# Replacements in a minibinder against holin

The target is the holin protein.

Target sequence: MRPELTMILTIMTSVLASSGLWAFLDRRAERKDARTQLLLGIAHNQIMALGTAYLSRGYITIDEYEDLQKYLYSPYSSFGGNGMAEKVMKEVQELPIHFPETRKHYRPEDKHV

Starting binder sequence: NEEEEEEEEDKKQLKFAISILKALLRQAEKLLEKTDDPKEKKILKQAIKEGKALIKYYEEQLQ

All structures and outcomes here are computed predictions, not measurements.

## Step 1: F16Y

Binder Phe16, on helix 1, nestles among target Leu39, Leu40, Ala43, Pro75, Tyr76 and Phe79. Relative to the starting design, which is the first parent, F16Y weakens the predicted association and is dropped. The variant cannot be placed confidently. The added hydroxyl probably finds too little room, or no partner, in this hydrophobic pocket.

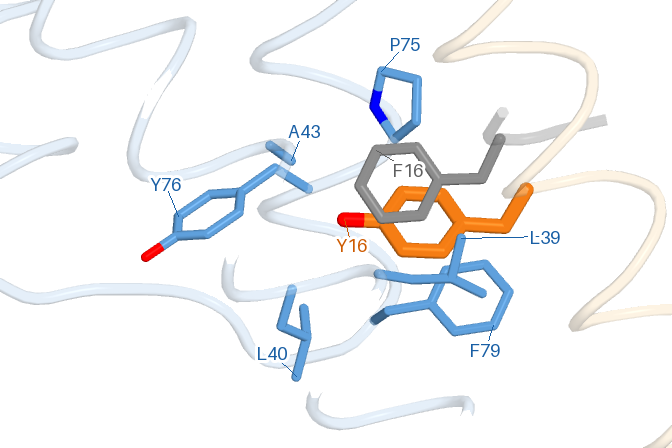
F16Y among target Leu39, Leu40, Ala43, Pro75, Tyr76 and Phe79, with the old side chain gray, the new one orange and target residues blue. Only one of the repeated predictions is pictured each time, with dashes for its possible hydrogen bonds; only those that persist from model to model count as bonds in the text.

## Step 2: E9D

Binder Glu9, on helix 1, only grazes target Lys32. The E9D variant brings no predicted gain or loss, so the parent stays. Asp9 holds no steady contact, and binder Ala28 loses target Ile8. The glutamate apparently contributes little.

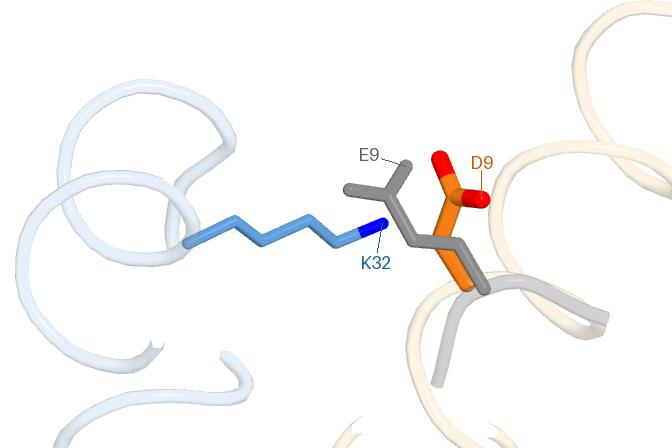
E9D beside target Lys32.

## Step 3: I43V

Binder Ile43, on helix 2, rests against target Leu9. I43V has a neutral influence on predicted binding and is not kept. Valine still reaches Leu9, which may be enough here, although binder Glu6 loses its backbone hydrogen bond to target Lys32 and binder Ala28 leaves target Ile8.

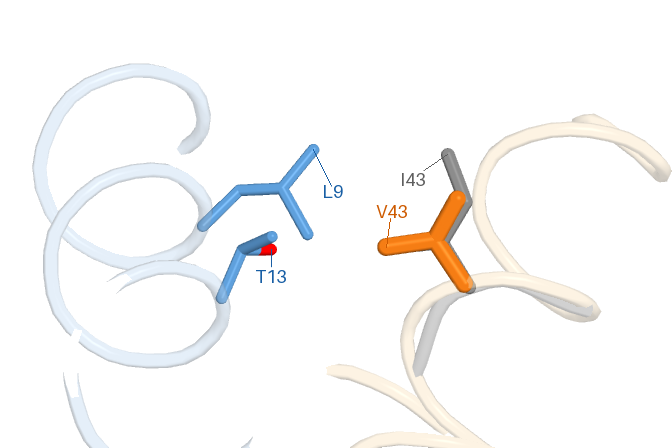
I43V near target Leu9 and Thr13, with the old binder laid onto the new pose.

## Step 4: E9K/A17S/E50F

All three binder residues make only glancing contact: Glu9 with target Lys32, Ala17 (helix 1) with target Trp22 and Leu39, and Glu50 (helix 2) with target Leu16. From what the model says, the combination likely diminishes binding, and the parent stays. No reliable pose emerges. Lys9 might repel target Lys32, and Ser17 might suit its nonpolar neighbors poorly, but the effects cannot be separated.

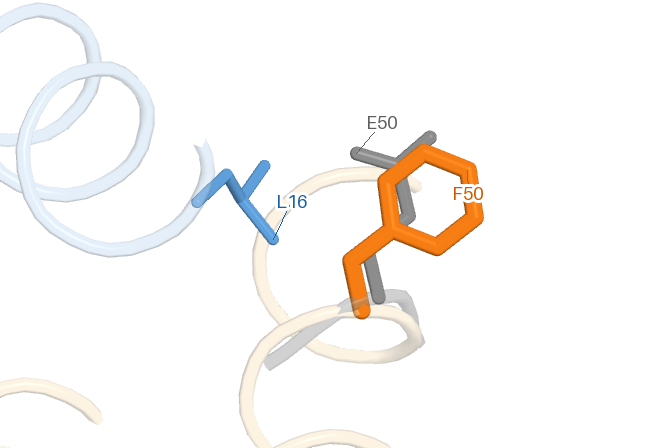
E50F near target Leu16, with the variant laid onto the parent's pose.

## Step 5: A17L

The methyl group of binder Ala17 scarcely reaches target Trp22 and Leu39. With A17L, predicted binding gets better, and this variant becomes the parent. Leu17 presses against both residues, while binder Leu54 loses target Val15. The longer side chain probably fills a hydrophobic gap that alanine leaves open.

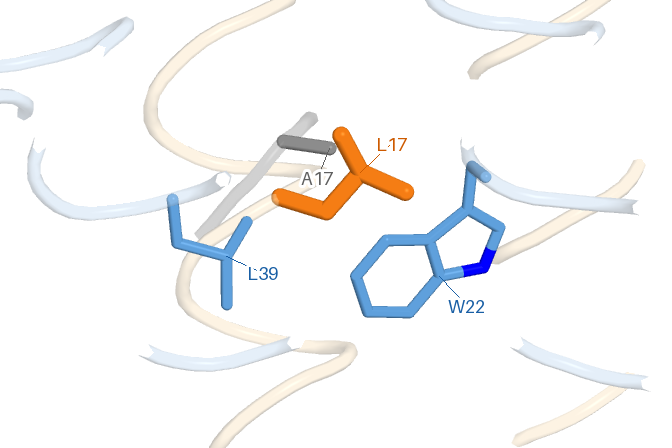
A17L beside target Trp22 and Leu39.

## Step 6: D10E

Binder Asp10, on helix 1, forms salt bridges with target Lys32 and Arg35. Relative to the parent, D10E does not alter the predicted association and is not kept. Glu10 pairs only with Arg35, suggesting that either acid serves and that the Lys32 bridge is dispensable.

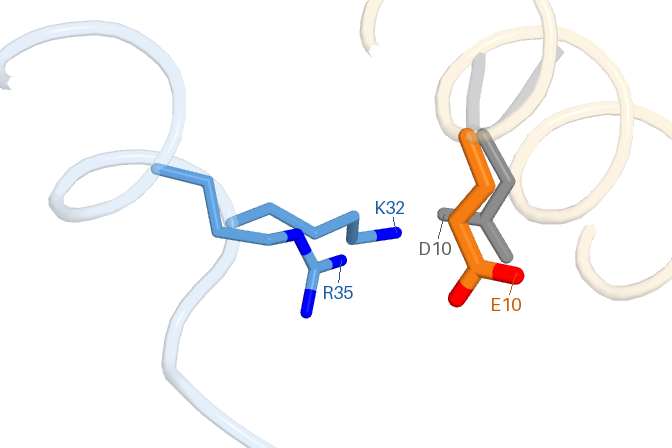
D10E beside target Lys32 and Arg35.

## Step 7: F16G/I20V/L31A

Along binder helix 1, Phe16 occupies its pocket, Ile20 contacts target Leu39, Ile42 and Ala43, and Leu31 meets target Leu5 and Ile8. This variant is one to drop: it is predicted to bind far worse. Its placement is uncertain. All three replacements remove nonpolar surface, and glycine also tends to destabilize helices, so several losses may add up.

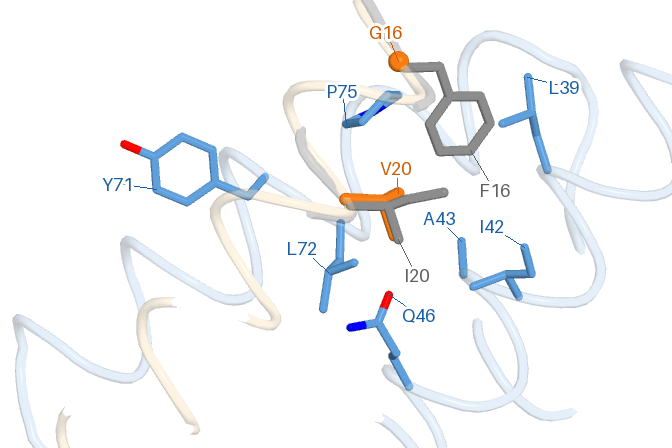
F16G/I20V near target Leu39, Ile42, Ala43 and Pro75, with the variant laid onto the parent's pose.

## Step 8: K12A

Binder Lys12, on helix 1, lies against target Phe79. According to the model, K12A likely has no effect on binding, and the parent stays. Ala12 only brushes the ring, while binder Glu6 and Glu9 gain salt bridges to target Lys32. Either the lost contact is minor or the new pairs offset it.

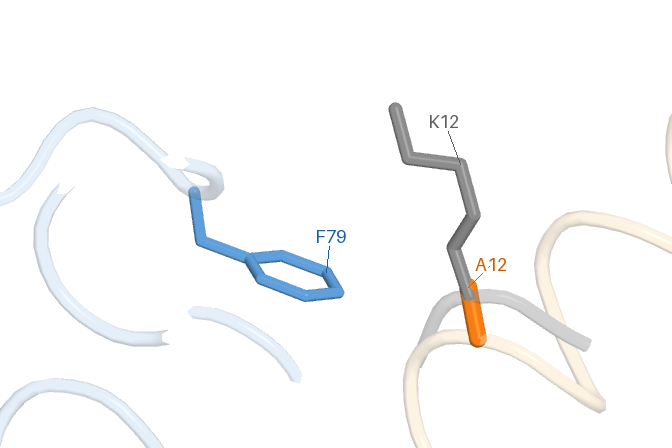
K12A beside target Phe79.

## Step 9: Q13I

Binder Gln13, on helix 1, contacts target Trp22, Arg35, Leu39 and Phe79, and hydrogen bonds to target Arg35, Thr36 and the Lys32 backbone. Q13I disfavors predicted binding and is dropped. Isoleucine still meets Trp22, Arg35 and Phe79, but its side chain cannot hydrogen bond. That loss probably outweighs a new salt bridge between binder Glu6 and target Lys32.

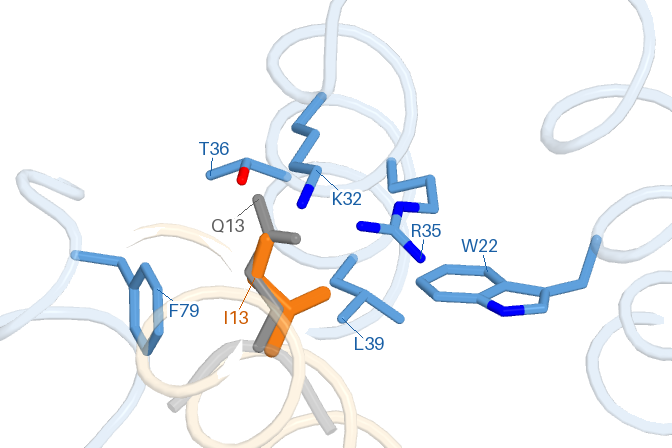
Q13I among target Trp22, Lys32, Arg35, Thr36, Leu39 and Phe79.

## Step 10: L24N

Binder Leu24, on helix 1, sits against target Ile11 and Met12. When it comes to L24N, predicted binding gets much better, and the parent now carries A17L/L24N.

Asn24 contacts target Ile8 and Ile11 and hydrogen bonds to the Ile8 backbone. Elsewhere in the binder, Leu17 gains target Val15, Leu31 gains target Arg2, and Ile20 forms a backbone hydrogen bond to target Gln46. The compact amide may let the helices settle closer while adding a directional bond. Even among hydrophobic side chains, the backbone offers polar partners.

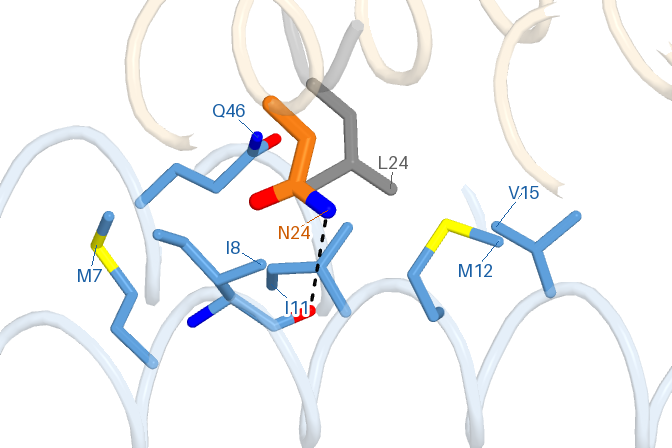
L24N near target Ile8, Ile11, Met12, Val15 and Gln46.

## Step 11: E50F

Binder Glu50 lightly touches target Met12 and Leu16. Relative to the parent, E50F weakens the modelled association and is dropped. Phe50 lies against Leu16, but binder Ile20 loses its bond to target Gln46. The bulky ring may gain its local contact at the expense of the fit along helix 1.

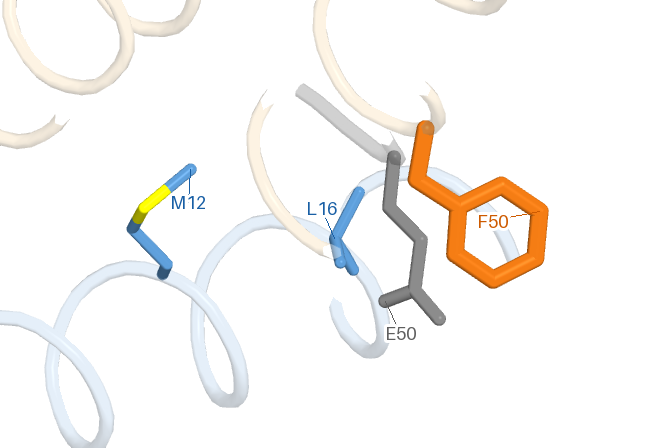
E50F beside target Met12 and Leu16.

## Step 12: L17M/K30E/E40V

Binder Leu17 contacts target Val15, Trp22 and Leu39. Binder Lys30 (helix 1) forms salt bridges with target Asp63 and Asp67, while binder Glu40 (helix 2) pairs with target Arg2 and touches target Leu5. The variant is dropped, with far worse predicted binding.

The model finds no dependable pose. Glu30 would face two acids and Val40 cannot form a salt bridge, so electrostatics is a plausible cause, though no single replacement is isolated.

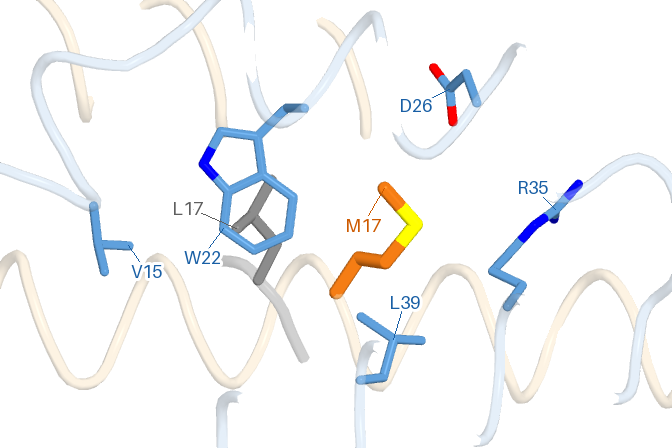
L17M near target Val15, Trp22, Asp26, Arg35 and Leu39.

## Step 13: Q13E

Binder Gln13 still hydrogen bonds to target Arg35, Thr36 and the Lys32 backbone. Q13E disfavors computed binding, so the parent stays. Glu13 forms a salt bridge with Arg35 and keeps the Thr36 bond, but loses the backbone bond and its contact with target Trp22. Binder Asp10 also loses its bridge to Lys32. Glutamine can donate a hydrogen bond to a backbone carbonyl, whereas glutamate and isoleucine cannot, which may explain both results here.

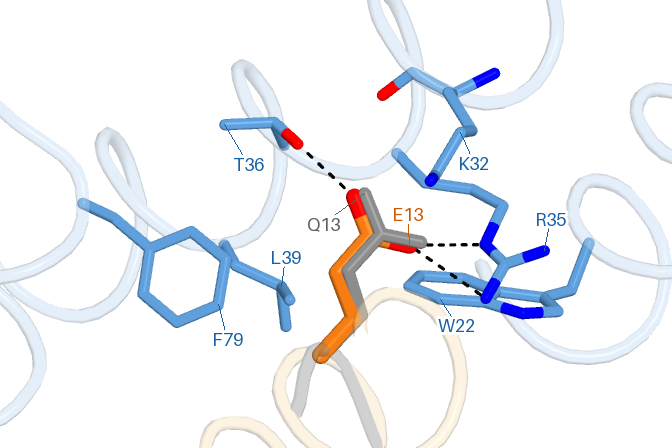
Q13E among target Trp22, Lys32, Arg35, Thr36, Leu39 and Phe79.

## Step 14: E6F

Binder Glu6, early in helix 1, skims target Arg27 and Lys32. From what the model says, E6F likely leaves binding unchanged, and it is not kept. The ring leans on both residues, but contact with flexible, charged side chains at the rim presumably adds little.

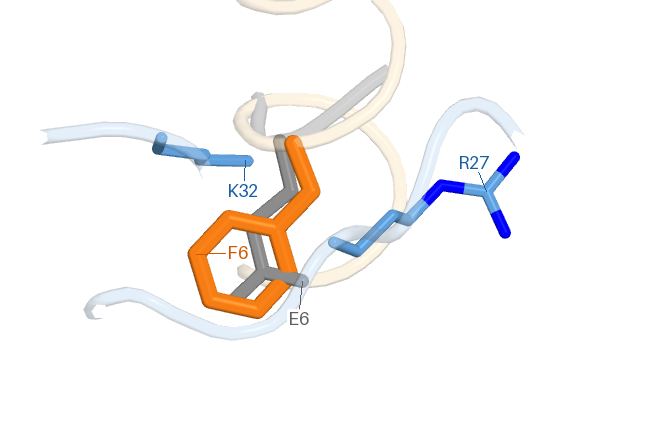
E6F beside target Arg27 and Lys32.

## Step 15: F16T

In this parent, binder Phe16 contacts target Leu39, Ala43, Pro75, Tyr76 and Phe79. With F16T, predicted binding gets far worse, and phenylalanine stays. The complex cannot be modelled with confidence. Small, polar threonine probably leaves the pocket underfilled. Together with F16Y, this suggests a site closely matched to a plain aromatic ring.

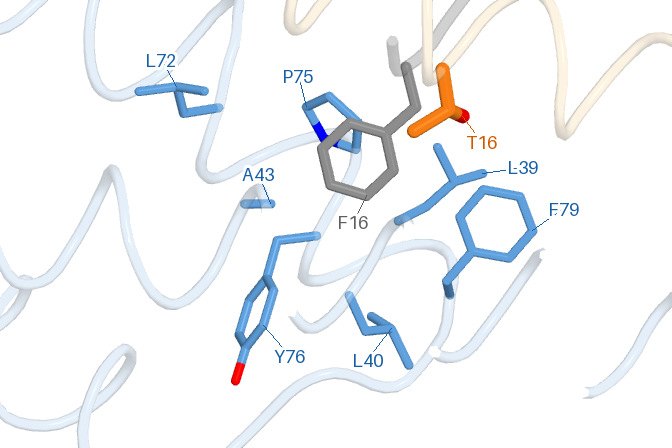
F16T among target Leu39, Ala43, Pro75, Tyr76 and Phe79.

## Step 16: A47K

Binder Ala47, on helix 2, makes faint contact with target Ile8, Leu9 and Met12. Relative to the parent, A47K does not alter the computed association and is not kept.

Lys47 lies against Met12, and binder Tyr58 gains a hydrogen bond to the backbone of target Ser19. Meanwhile, binder Leu17 leaves target Val15, and binder Ile20 and Asn24 lose their hydrogen bonds. The gains and losses may cancel.

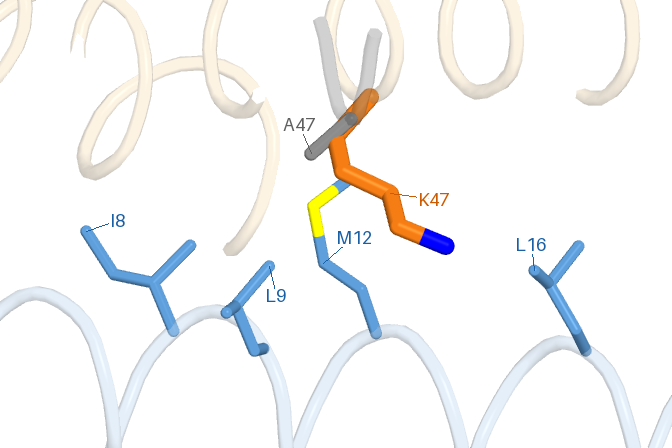
A47K near target Ile8, Leu9, Met12 and Leu16.

## Step 17: I20V/L31V/E50L

Binder Ile20 contacts target Leu39, Ile42 and Ala43, with a backbone bond to target Gln46. Binder Leu31 meets target Arg2, Glu4, Leu5 and Ile8, and binder Glu50 grazes target Met12 and Leu16. The variant is predicted to bind far worse and is dropped.

Val20 now only brushes its neighbors, Val31 keeps Glu4 and Ile8, and Leu50 rests on Leu16. Binder Asn24 loses its hold on target Ile8, and binder Leu17 leaves target Val15. Looser packing at position 20 is a plausible contributor, but I20V is not tested alone.

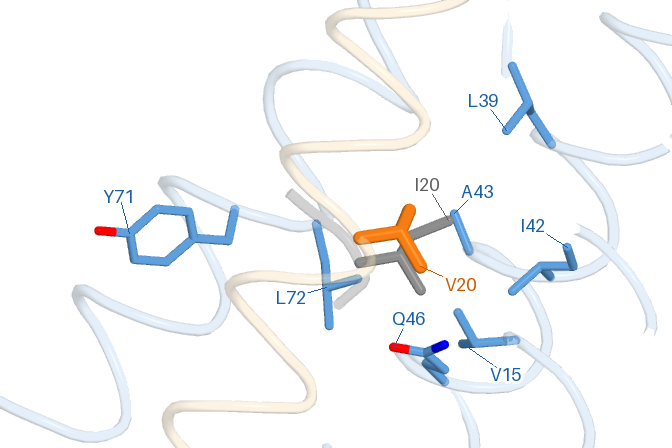
I20V near target Leu39, Ile42, Ala43, Gln46 and Leu72.

## Step 18: L44Q

Binder Leu44, on helix 2, contacts target Leu5. L44Q disfavors predicted binding, and the parent stays. Gln44 finds no lasting partner and the pose shifts, with binder Ile20 and Asn24 losing their hydrogen bonds. Those bonds also vanish with the neutral A47K, so the missing hydrophobic support from leucine is the likelier cause.

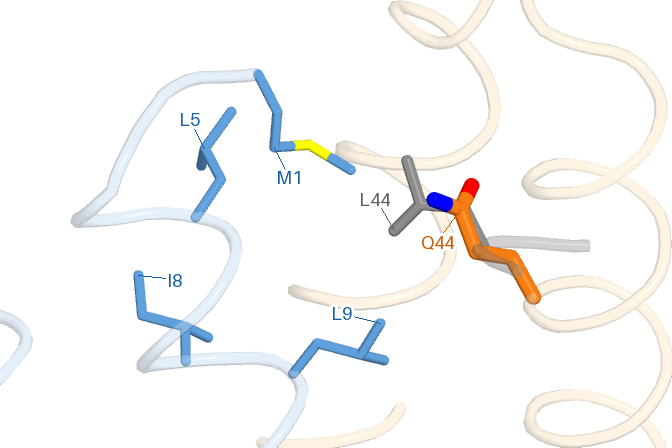
L44Q near target Met1, Leu5, Ile8 and Leu9.

## Step 19: D10E/K30R/L31E

In the binder, Asp10 pairs with target Lys32 and Arg35, Lys30 pairs with target Asp63 and Asp67, and Leu31 contacts target Arg2, Glu4, Leu5 and Ile8. From what the model says, the combination likely enhances binding, and all three replacements are kept.

Glu10 bridges to Arg35, Arg30 keeps both salt bridges and adds contact with target Glu64, and Glu31 touches Leu5. The pose shifts: binder Ile20 gains target Leu72 and binder Asn24 gains target Met12, while both lose their earlier hydrogen bonds and binder Leu17 leaves target Val15.

Arginine's broad charged group may suit the acidic patch. D10E alone is neutral on an earlier parent, which points toward the other two replacements, but the credit cannot be assigned.

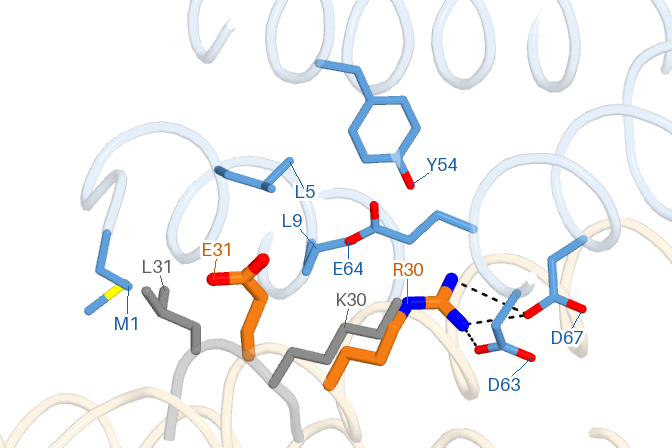
K30R/L31E near target Leu5, Tyr54, Asp63, Glu64 and Asp67.

## The resulting design

The best design carries D10E/A17L/L24N/K30R/L31E. It is predicted to bind far better than the starting design, and its interface is modelled with confidence.

Final binder sequence: NEEEEEEEEEKKQLKFLISILKANLRQAERELEKTDDPKEKKILKQAIKEGKALIKYYEEQLQ

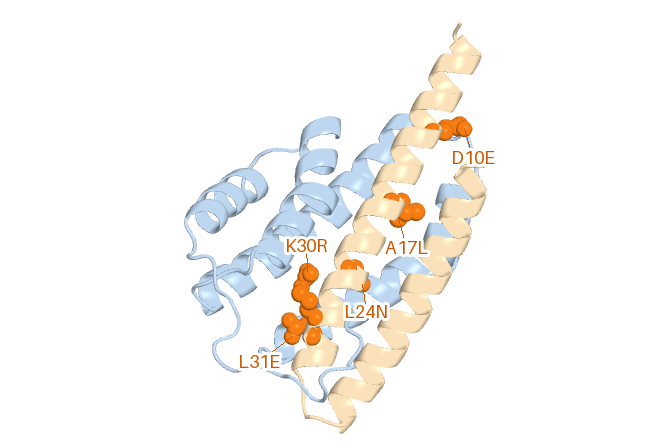
The whole final complex, with the target pale blue, the binder pale orange and side chains that differ from the start as orange spheres.

## What this target wants from a binder

The predictions favor a hydrophobic core on binder helix 1. Phe16 fills the pocket around target Leu39, Ala43, Pro75, Tyr76 and Phe79. Leucine at binder position 17 reaches target Leu39 better than alanine does, and binder Ile20 covers target Ile42, Ala43 and Leu72. On helix 2, leucine is favored over glutamine at position 44, while position 43 accepts isoleucine or valine.

They also favor neutral amides on either side of this core. Binder Gln13 bonds to target Arg35, Thr36 and the Lys32 backbone. Binder Asn24, the replacement with the largest predicted gain, bonds to target Thr13 and Gln46 in the final pose, so its size and polarity may matter more than any one partner. Farther out, the charges are complementary: an acid at binder position 10 faces target Arg35, and binder Arg26 and Arg30 face target Asp63 and Asp67.

The predictions disfavor shrinking or hydroxylating binder Phe16, replacing Gln13 with isoleucine or glutamate, and placing phenylalanine at position 50. Shortening Ile20 and putting an acid at position 30 also look risky, though both appear only in combinations. The single replacements tried at binder positions 6, 9, 12 and 47 make no predicted difference, even where they add a contact.